The binder covers a mostly helical surface of the target, a bacterial DUF309 domain-containing protein. Two tryptophans, W25 and W35, supply broad aromatic faces there, with L36 adding a greasy patch and E32 a negative charge. Further along, K58, R65 and K73 make the surface strongly basic, while N63, Q51 and N70 offer polar partners.

Target sequence: MREDTEHLEVAYREGLRLFNAGHYWHAHEQWEYCWLRVEGEAATFYKAIIQTAAALVKWQQGNRRGLALNWAKSRQRLLSLPRHYQGLDLVKLRQAMDALDDGASEAPPVLMVVQ

The starting design is a 67-residue minibinder with two helices and an acidic C-terminal tail. M18, H22, L26 and M29 on helix 1 faced W25, E32, L36 and R37 of the target. On helix 2, L41, R45, Y48 and Y49 worked around W35, L36, V38 and E39. In the tail, D62, D64 and D65 paired with the basic residues, and F66 sat against W25 and A54.

Starting design: MTEEEEEELEEFREFVEMHLRHIRRLALMASETKDPKKKALYRKRIQYYLSRLEKAIKNEGDFDDFP

Structure prediction before any mutation:
């Protein structure tokens, strides 16, 4: 249990680093490691950020249909979670992604863990 | 083939390879655990990856509806 918790935390943080570096496909691989091993609210959270990463892969490809479809799924999951989860402000994440999806911004979100 | 088509094919191949690796790992985890709840969870996750692969394979070159 202790080793599994440490590996989950490492994968979560590595996913954040990769995401913030624009390596969205690899970020979701790290978070899928986490999602495979958790249930309940934590599983909802990981699937939401996996789907956010998937949306951003499509966005990088210039595929706005893929961005919109994947973000819509993630957005619904994020709405079911508290504003702050595992150190992230999920309202700010939704705002940044909505702006990207609407075409109001070309700046993808940066995920900062607030201690 | 256009540059876009080549990129999509490469992404499809990477997508399939990644999912197959996860399925293989989950099958091993399910065979190794004695906890029936964990075994059921791992099997549910295998079904999730299989569903993603089936959709992607049926729509070769178009996997915009990524789960």

The structures are modelled, and every statement about binding is a prediction resting on how the computed interface scores; nothing here was measured. Each trial is compared with the working design, meaning the best one so far.

### Trial 1: P67G

This substitution replaced the binder's last residue, a proline, with glycine. It is a poorer predicted binder, and the working design stayed as it was. P67 had no lasting contact with the target, and the model did not settle on a placement for G67. The contacts therefore do not explain the drop.

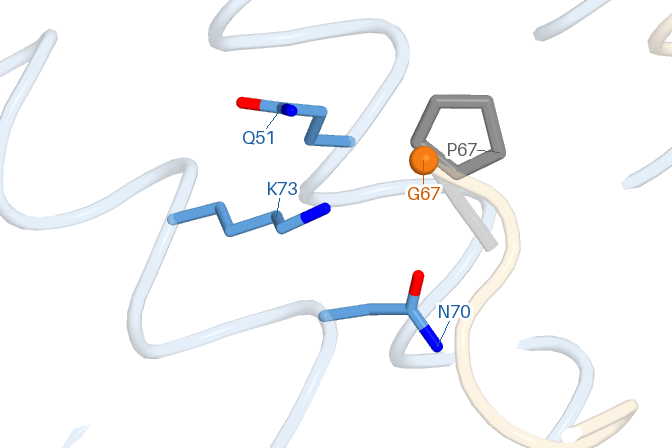
Close-up of P67G, with the old side chain in gray, the new one in orange and target residues Q51, N70 and K73 in blue. The close-ups each come from a single predicted structure, whose polar contacts are dashed; the text counts only contacts that most of the models share.

### Trial 2: D64L

Here a tail aspartate became leucine. Predicted affinity is lower, and the substitution was not kept. D64 had formed salt bridges with target K58 and R65, a hydrogen bond with N63, a contact with G66 and a backbone hydrogen bond to N70. L64 had no reliably modelled position. A likely reason is charge: leucine cannot form salt bridges with the two basic residues.

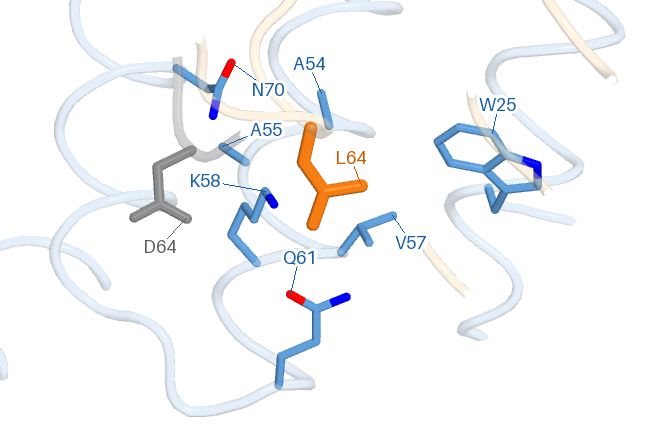
Close-up of D64L, the variant laid onto the earlier design's pose, with target residues including K58, Q61 and N70.

### Trial 3: D64F

The same aspartate was changed to phenylalanine. This variant is less likely to bind, by the model, so D64 remained. The contacts at stake were again those with target K58, R65, N63, G66 and N70, and F64 was not placed with confidence. An aromatic ring adds bulk but no negative charge, which probably suits this basic patch badly.

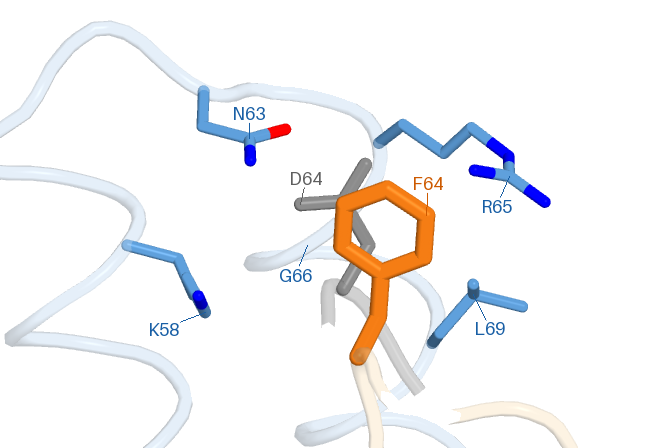
Close-up of D64F, with target residues K58, N63, R65, G66 and L69.

### Trial 4: H22N

On helix 1, histidine 22 gave way to asparagine. The substitution is predicted to boost binding and was carried forward. H22 had hydrogen-bonded to target E32; N22 kept that bond and also rested against L36. Elsewhere, the side chain of R45 gained a hydrogen bond to the backbone of L36. Asparagine is smaller yet still polar, which may let it serve both neighbors.

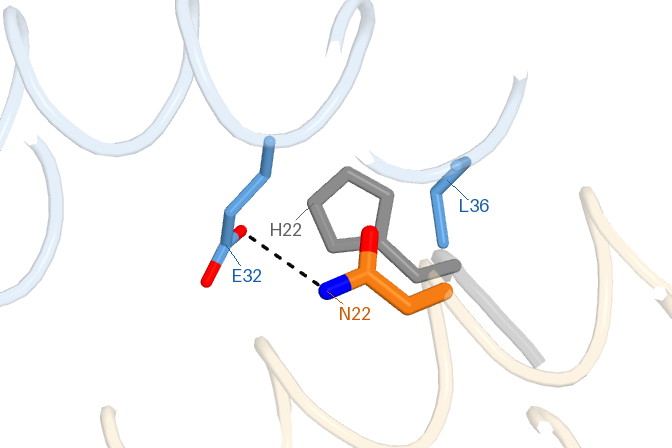
Close-up of H22N, with target residues E32 and L36.

### Trial 5: F63V

In the tail, phenylalanine 63 became valine. Predicted binding is unchanged, and the working design was retained. F63 had reached target K58 through a backbone hydrogen bond, whereas V63 came only marginally near that lysine. Since the phenylalanine's ring made no listed contact of its own, losing its bulk plausibly cost little.

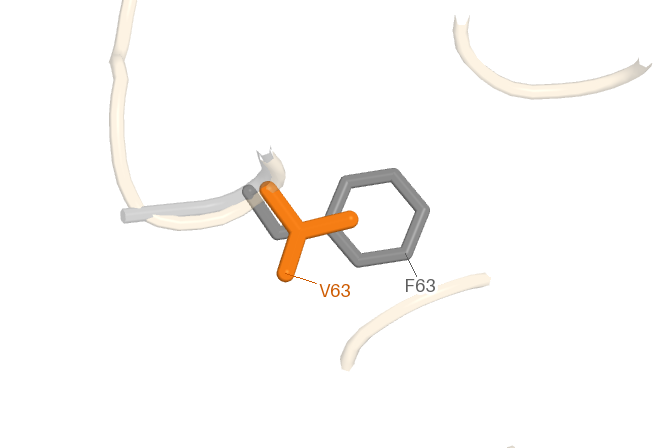
Close-up of F63V, where no target residue lies close enough to be drawn.

### Trial 6: E11Q

Glutamate 11, on helix 1, was replaced by glutamine. The model sees no real difference in binding, and the substitution was not adopted. E11's hydrogen bond to target Q61 faded to a marginal contact. Elsewhere, N22 lost its bond to E32, and D64 lost its salt bridge with K58 and its contact with G66. Those losses would suggest a decline, so the contacts do not explain the level result.

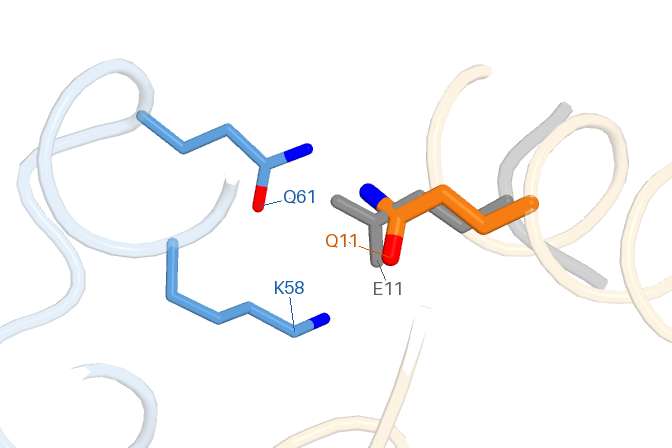
Close-up of E11Q, with target residues K58 and Q61.

### Trial 7: N22A and D62A

Two polar residues, N22 on helix 1 and D62 in the tail, were both changed to alanine. Together they are predicted to diminish binding greatly, and neither was kept. N22 had bonded to target E32 and touched L36, while D62 had held a salt bridge with R65. Neither alanine had a dependable modelled position. Alanine can replace neither polar interaction, but the pair does not show which loss mattered more.

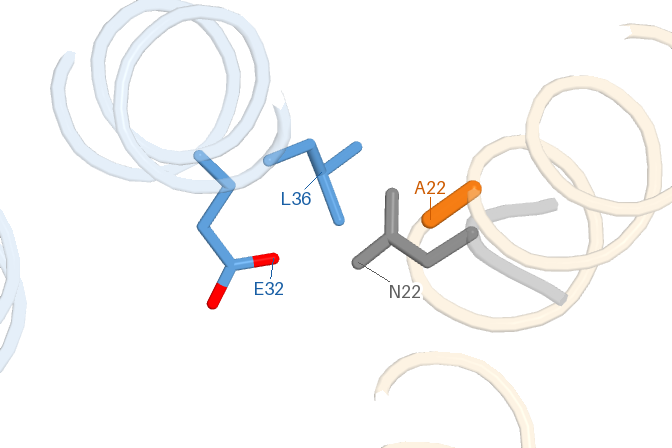
Close-up of N22A, with target residues E32 and L36.

### Trial 8: K37R and F63T

This trial joined K37R on helix 2 with F63T in the tail. The pair is a better predicted binder, and both substitutions were carried forward. Residue 37 had no lasting target contact before or after. T63 preserved the backbone hydrogen bond to target K58 that F63 had made. The listed contacts thus give no clear reason for the gain, and it cannot be assigned to either substitution.

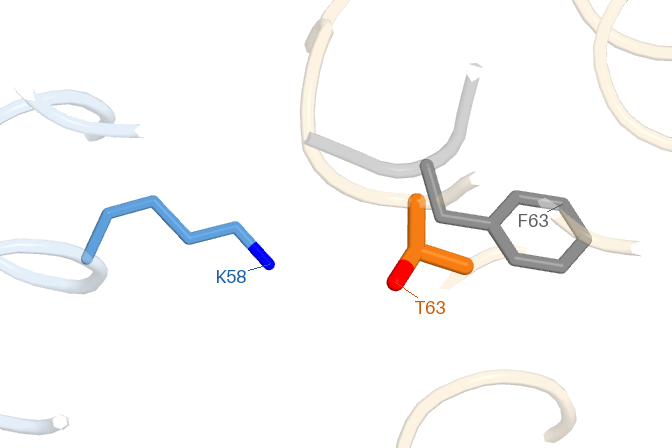
Close-up of F63T, with target residue K58.

### Trial 9: E11D

Glutamate 11 was shortened to aspartate. Predicted affinity is lower, so the glutamate stayed. In the working design E11 formed a salt bridge with target K58; D11 formed no lasting contact. Both residues are acidic, so size is the likelier issue: aspartate's shorter side chain may not reach.

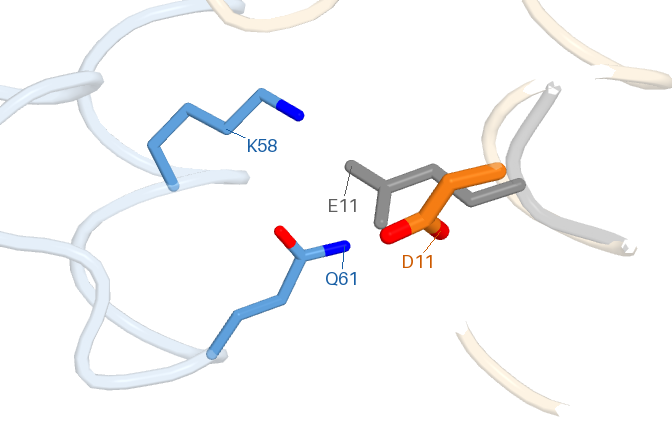
Close-up of E11D, with target residues K58 and Q61.

### Trial 10: F15L

Also on helix 1, phenylalanine 15 became leucine. It is a poorer predicted binder, and the working design did not change. Neither F15 nor L15 made a lasting contact with the target, so the interface offers no explanation. The change may have acted indirectly, within the binder, but the contacts cannot confirm that.

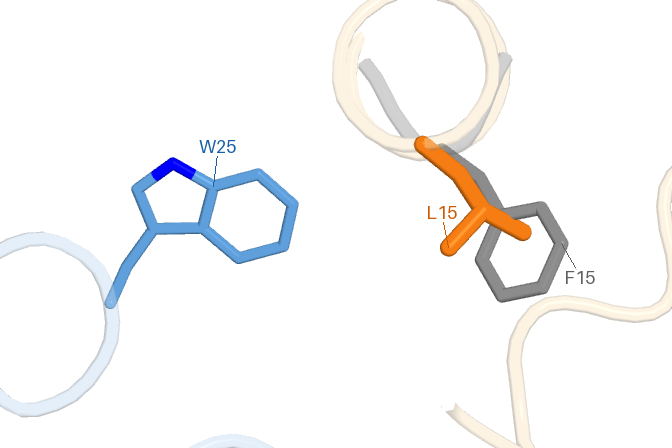
Close-up of F15L, with target residue W25.

### Trial 11: Y42W and R45Y

Two helix 2 residues changed together, tyrosine 42 to tryptophan and arginine 45 to tyrosine. By the model, this pair is much less likely to bind, and it was dropped. Y42 had made only a slight contact with target L36. R45 was far busier, lying against W35 while its side chain hydrogen-bonded to the backbone of W35, L36 and V38. Neither replacement was confidently placed. Tyrosine lacks arginine's charge and has fewer polar groups, a possible factor, though the two effects were not separated.

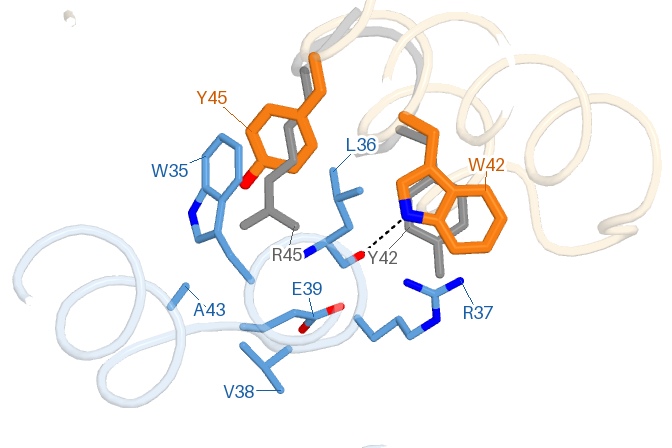
Close-up of R45Y and Y42W, with target residues including W35, L36, V38 and E39.

### Trial 12: Y48K

Tyrosine 48, on helix 2, was exchanged for lysine. The substitution is predicted to diminish binding severely, and Y48 was retained. The tyrosine had lain against target W35, while K48 had no trustworthy placement. The loss of an aromatic ring beside a tryptophan is a reasonable explanation, since lysine offers a charged chain instead.

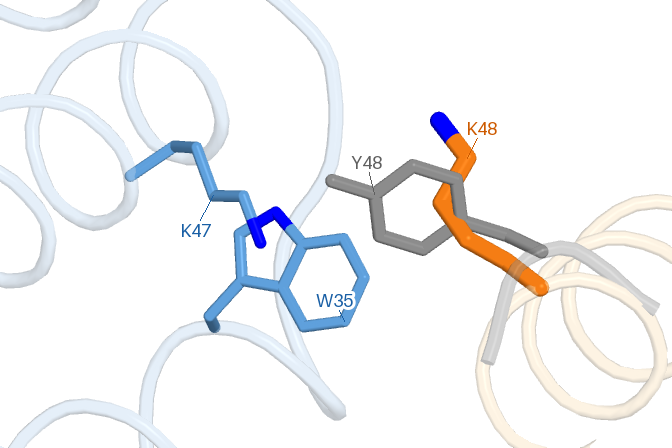
Close-up of Y48K, with target residues W35 and K47.

### Trial 13: F66L

Near the end of the tail, phenylalanine 66 became leucine. Predicted binding is improved, and the substitution was carried forward. L66 gave up contact with target W25 but still touched A54 and K58. Its backbone kept hydrogen bonds to N70 and K73 and added one to Q51. Elsewhere, K38 gained a salt bridge with D4, L41 met R37 and Y48 bonded to K47, while R21 lost its salt bridges with E29 and E32 and R25 left L36. Leucine's smaller size may fit this site better, but with contacts both won and lost, that remains tentative.

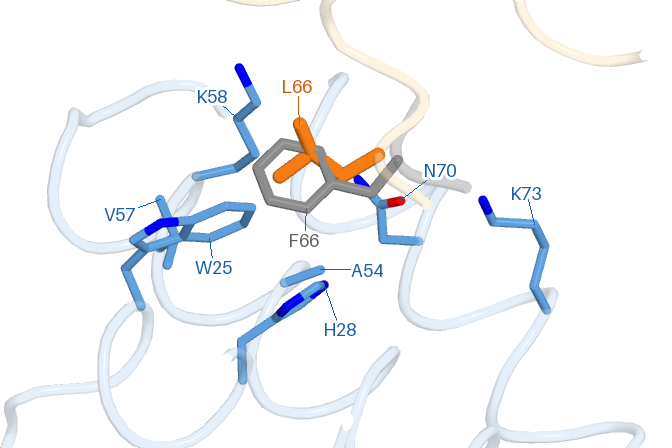
Close-up of F66L, with target residues including W25, A54, K58, N70 and K73.

### Trial 14: P67G

The terminal proline was again changed to glycine, now beside L66. The variant is a far poorer predicted binder, and P67 stayed. In this working design P67 had backbone hydrogen bonds to target H28 and Q51; G67 kept the one to Q51 and swapped H28 for K47. K38 also lost D4, L41 lost R37 and R45 lost L36, although R21, R25 and M29 gained contacts. Glycine's missing side chain may leave the tail's end less well supported.

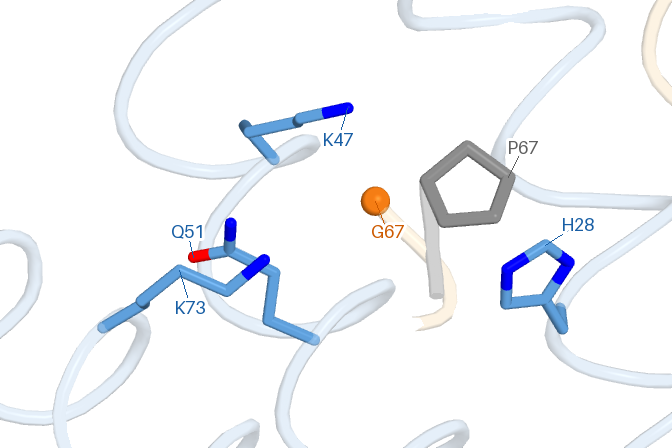
Close-up of P67G, with target residues H28, K47, Q51 and K73.

### Trial 15: R13K and M18S

On helix 1, arginine 13 became lysine and methionine 18 became serine. Predicted binding is reduced, and neither was adopted. Residue 13 had no lasting target contact in either form. M18 had lain against target W25, whereas S18 made only faint contact with W25 and E32. Serine is smaller and more polar, which may suit the tryptophan less well, but the pairing leaves the cause open.

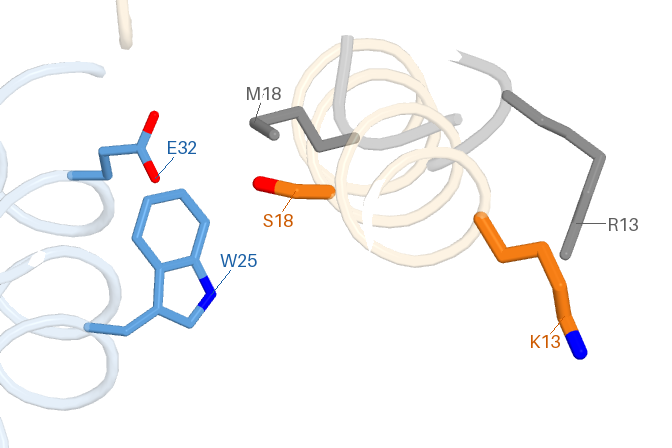
Close-up of M18S and R13K, with target residues W25 and E32.

### Trial 16: M18S and P67G

This trial combined serine at 18 with glycine at 67. Predicted affinity is far lower, and the working design held. S18 still touched target W25 this time. G67 kept its backbone hydrogen bond to Q51 but lost the one to H28, and L66 lost its backbone bond to K73. Weaker support at the tail's end could contribute, though the two substitutions cannot be separated here.

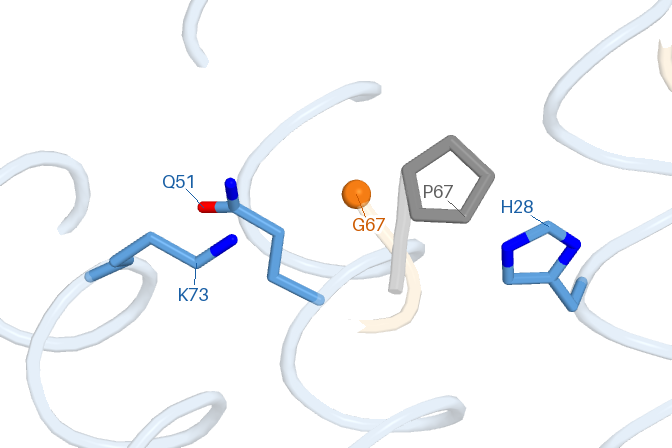
Close-up of P67G from this pair, with target residues H28, Q51 and K73.

### Trial 17: L41V

At the start of helix 2's contact surface, leucine 41 became valine. It is less likely to bind, by the model, and was set aside. L41 had touched target R37, V38 and E39; V41 touched only E39. R45 and Y49 also lost their contacts with L36. Valine is smaller than leucine, so it may fill this site less fully.

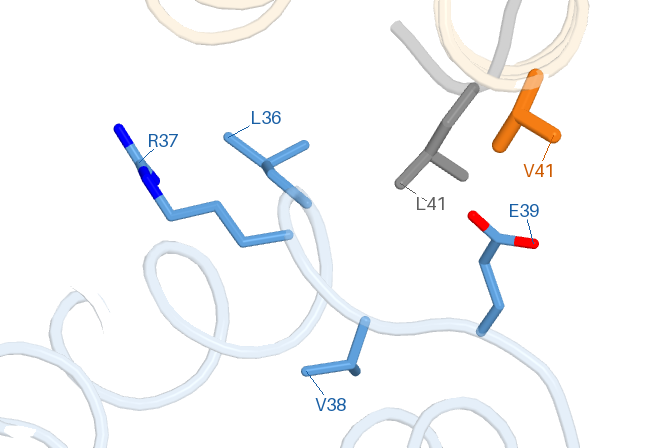
Close-up of L41V, with target residues L36, R37, V38 and E39.

### Trial 18: L41I and R45K

Isoleucine replaced leucine at 41 while lysine replaced arginine at 45. Predicted binding is unchanged, and the working design was kept. I41 touched only target E39, much as V41 had. K45 retained every listed R45 contact: side-chain hydrogen bonds to the backbone of W35 and V38, and contact with W35 and L36. Isoleucine matches leucine in size and lysine keeps arginine's positive charge, which may be why the pair held level.

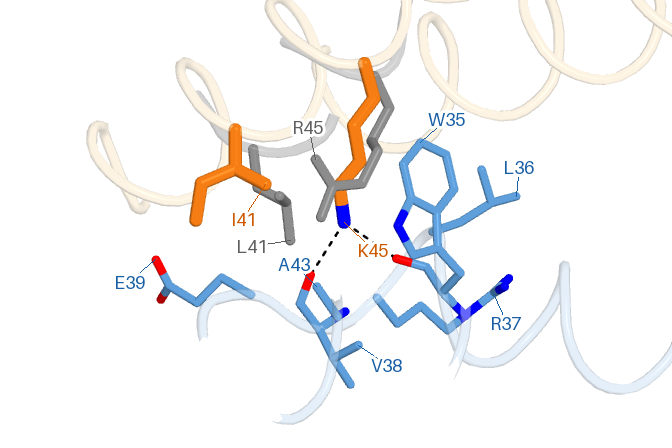
Close-up of R45K and L41I, with target residues including W35, L36, V38 and E39.

### Trial 19: L26I and R45Y

Leucine 26 on helix 1 became isoleucine, and arginine 45 on helix 2 became tyrosine. Together they are predicted to diminish binding sharply, and neither was kept. L26 had touched target L36, while R45 had held W35, L36 and V38. Neither new side chain was placed reliably. Tyrosine's lack of positive charge is a plausible cause, but L26I was not tested alone.

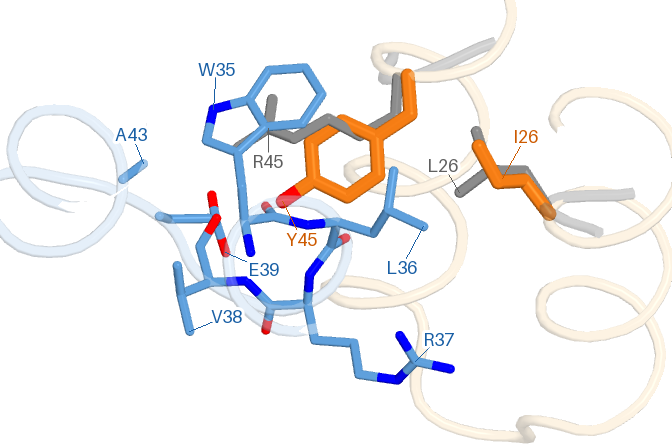
Close-up of R45Y and L26I, the variant laid onto the earlier design's pose, with target residues including W35, L36 and V38.

### The final design

The best design overall carries H22N, K37R, F63T and F66L. It is a far better predicted binder than the starting design, and its modelled interface is confident, though real binding remains untested.

Final design: MTEEEEEELEEFREFVEMHLRNIRRLALMASETKDPRKKALYRKRIQYYLSRLEKAIKNEGDTDDLP

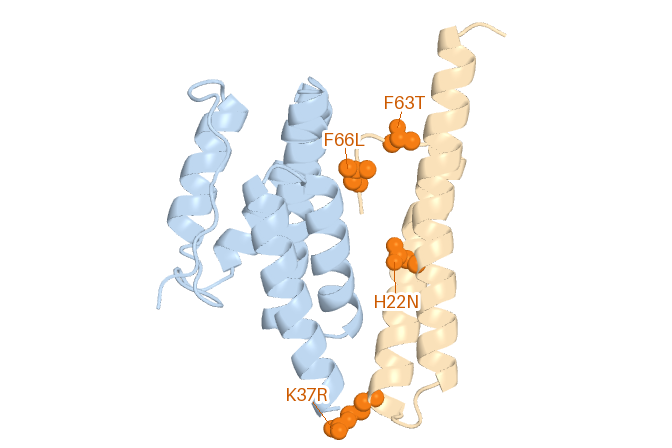
The whole final complex, with the target in pale blue, the binder in pale orange and the side chains that differ from the start as orange spheres.

### What this target wants from a binder

The predictions favor an acidic tail over the target's basic patch. D64 is the clearest case, since leucine and phenylalanine both lowered predicted binding there. D62 and D65 have matching salt bridges with R65 and K73, but D62 was changed only alongside N22, and D65 never was. At 66, leucine is favored over phenylalanine. At 67, proline is favored over glycine, which did worse in every trial.

On helix 2, an aromatic residue at 48 belongs beside W35; lysine there is to be avoided. Position 45 seems to want a long, positively charged side chain: lysine held level alongside L41I, while tyrosine fell badly in two pairs. Position 41 favors leucine over the smaller valine, and isoleucine looks tolerable.

On helix 1, a small polar asparagine at 22 suits E32 and L36. Position 11 favors glutamate or glutamine over the shorter aspartate. Methionine at 18 is the safer choice against W25, although serine was tried only in pairs. F15 is best left alone, even without a target contact to explain why.

Some questions stay open. The gain from K37R with F63T has no assigned source, and L26I was never isolated. R52 also places a positive charge near the target's K73, a possible weak point that no trial examined.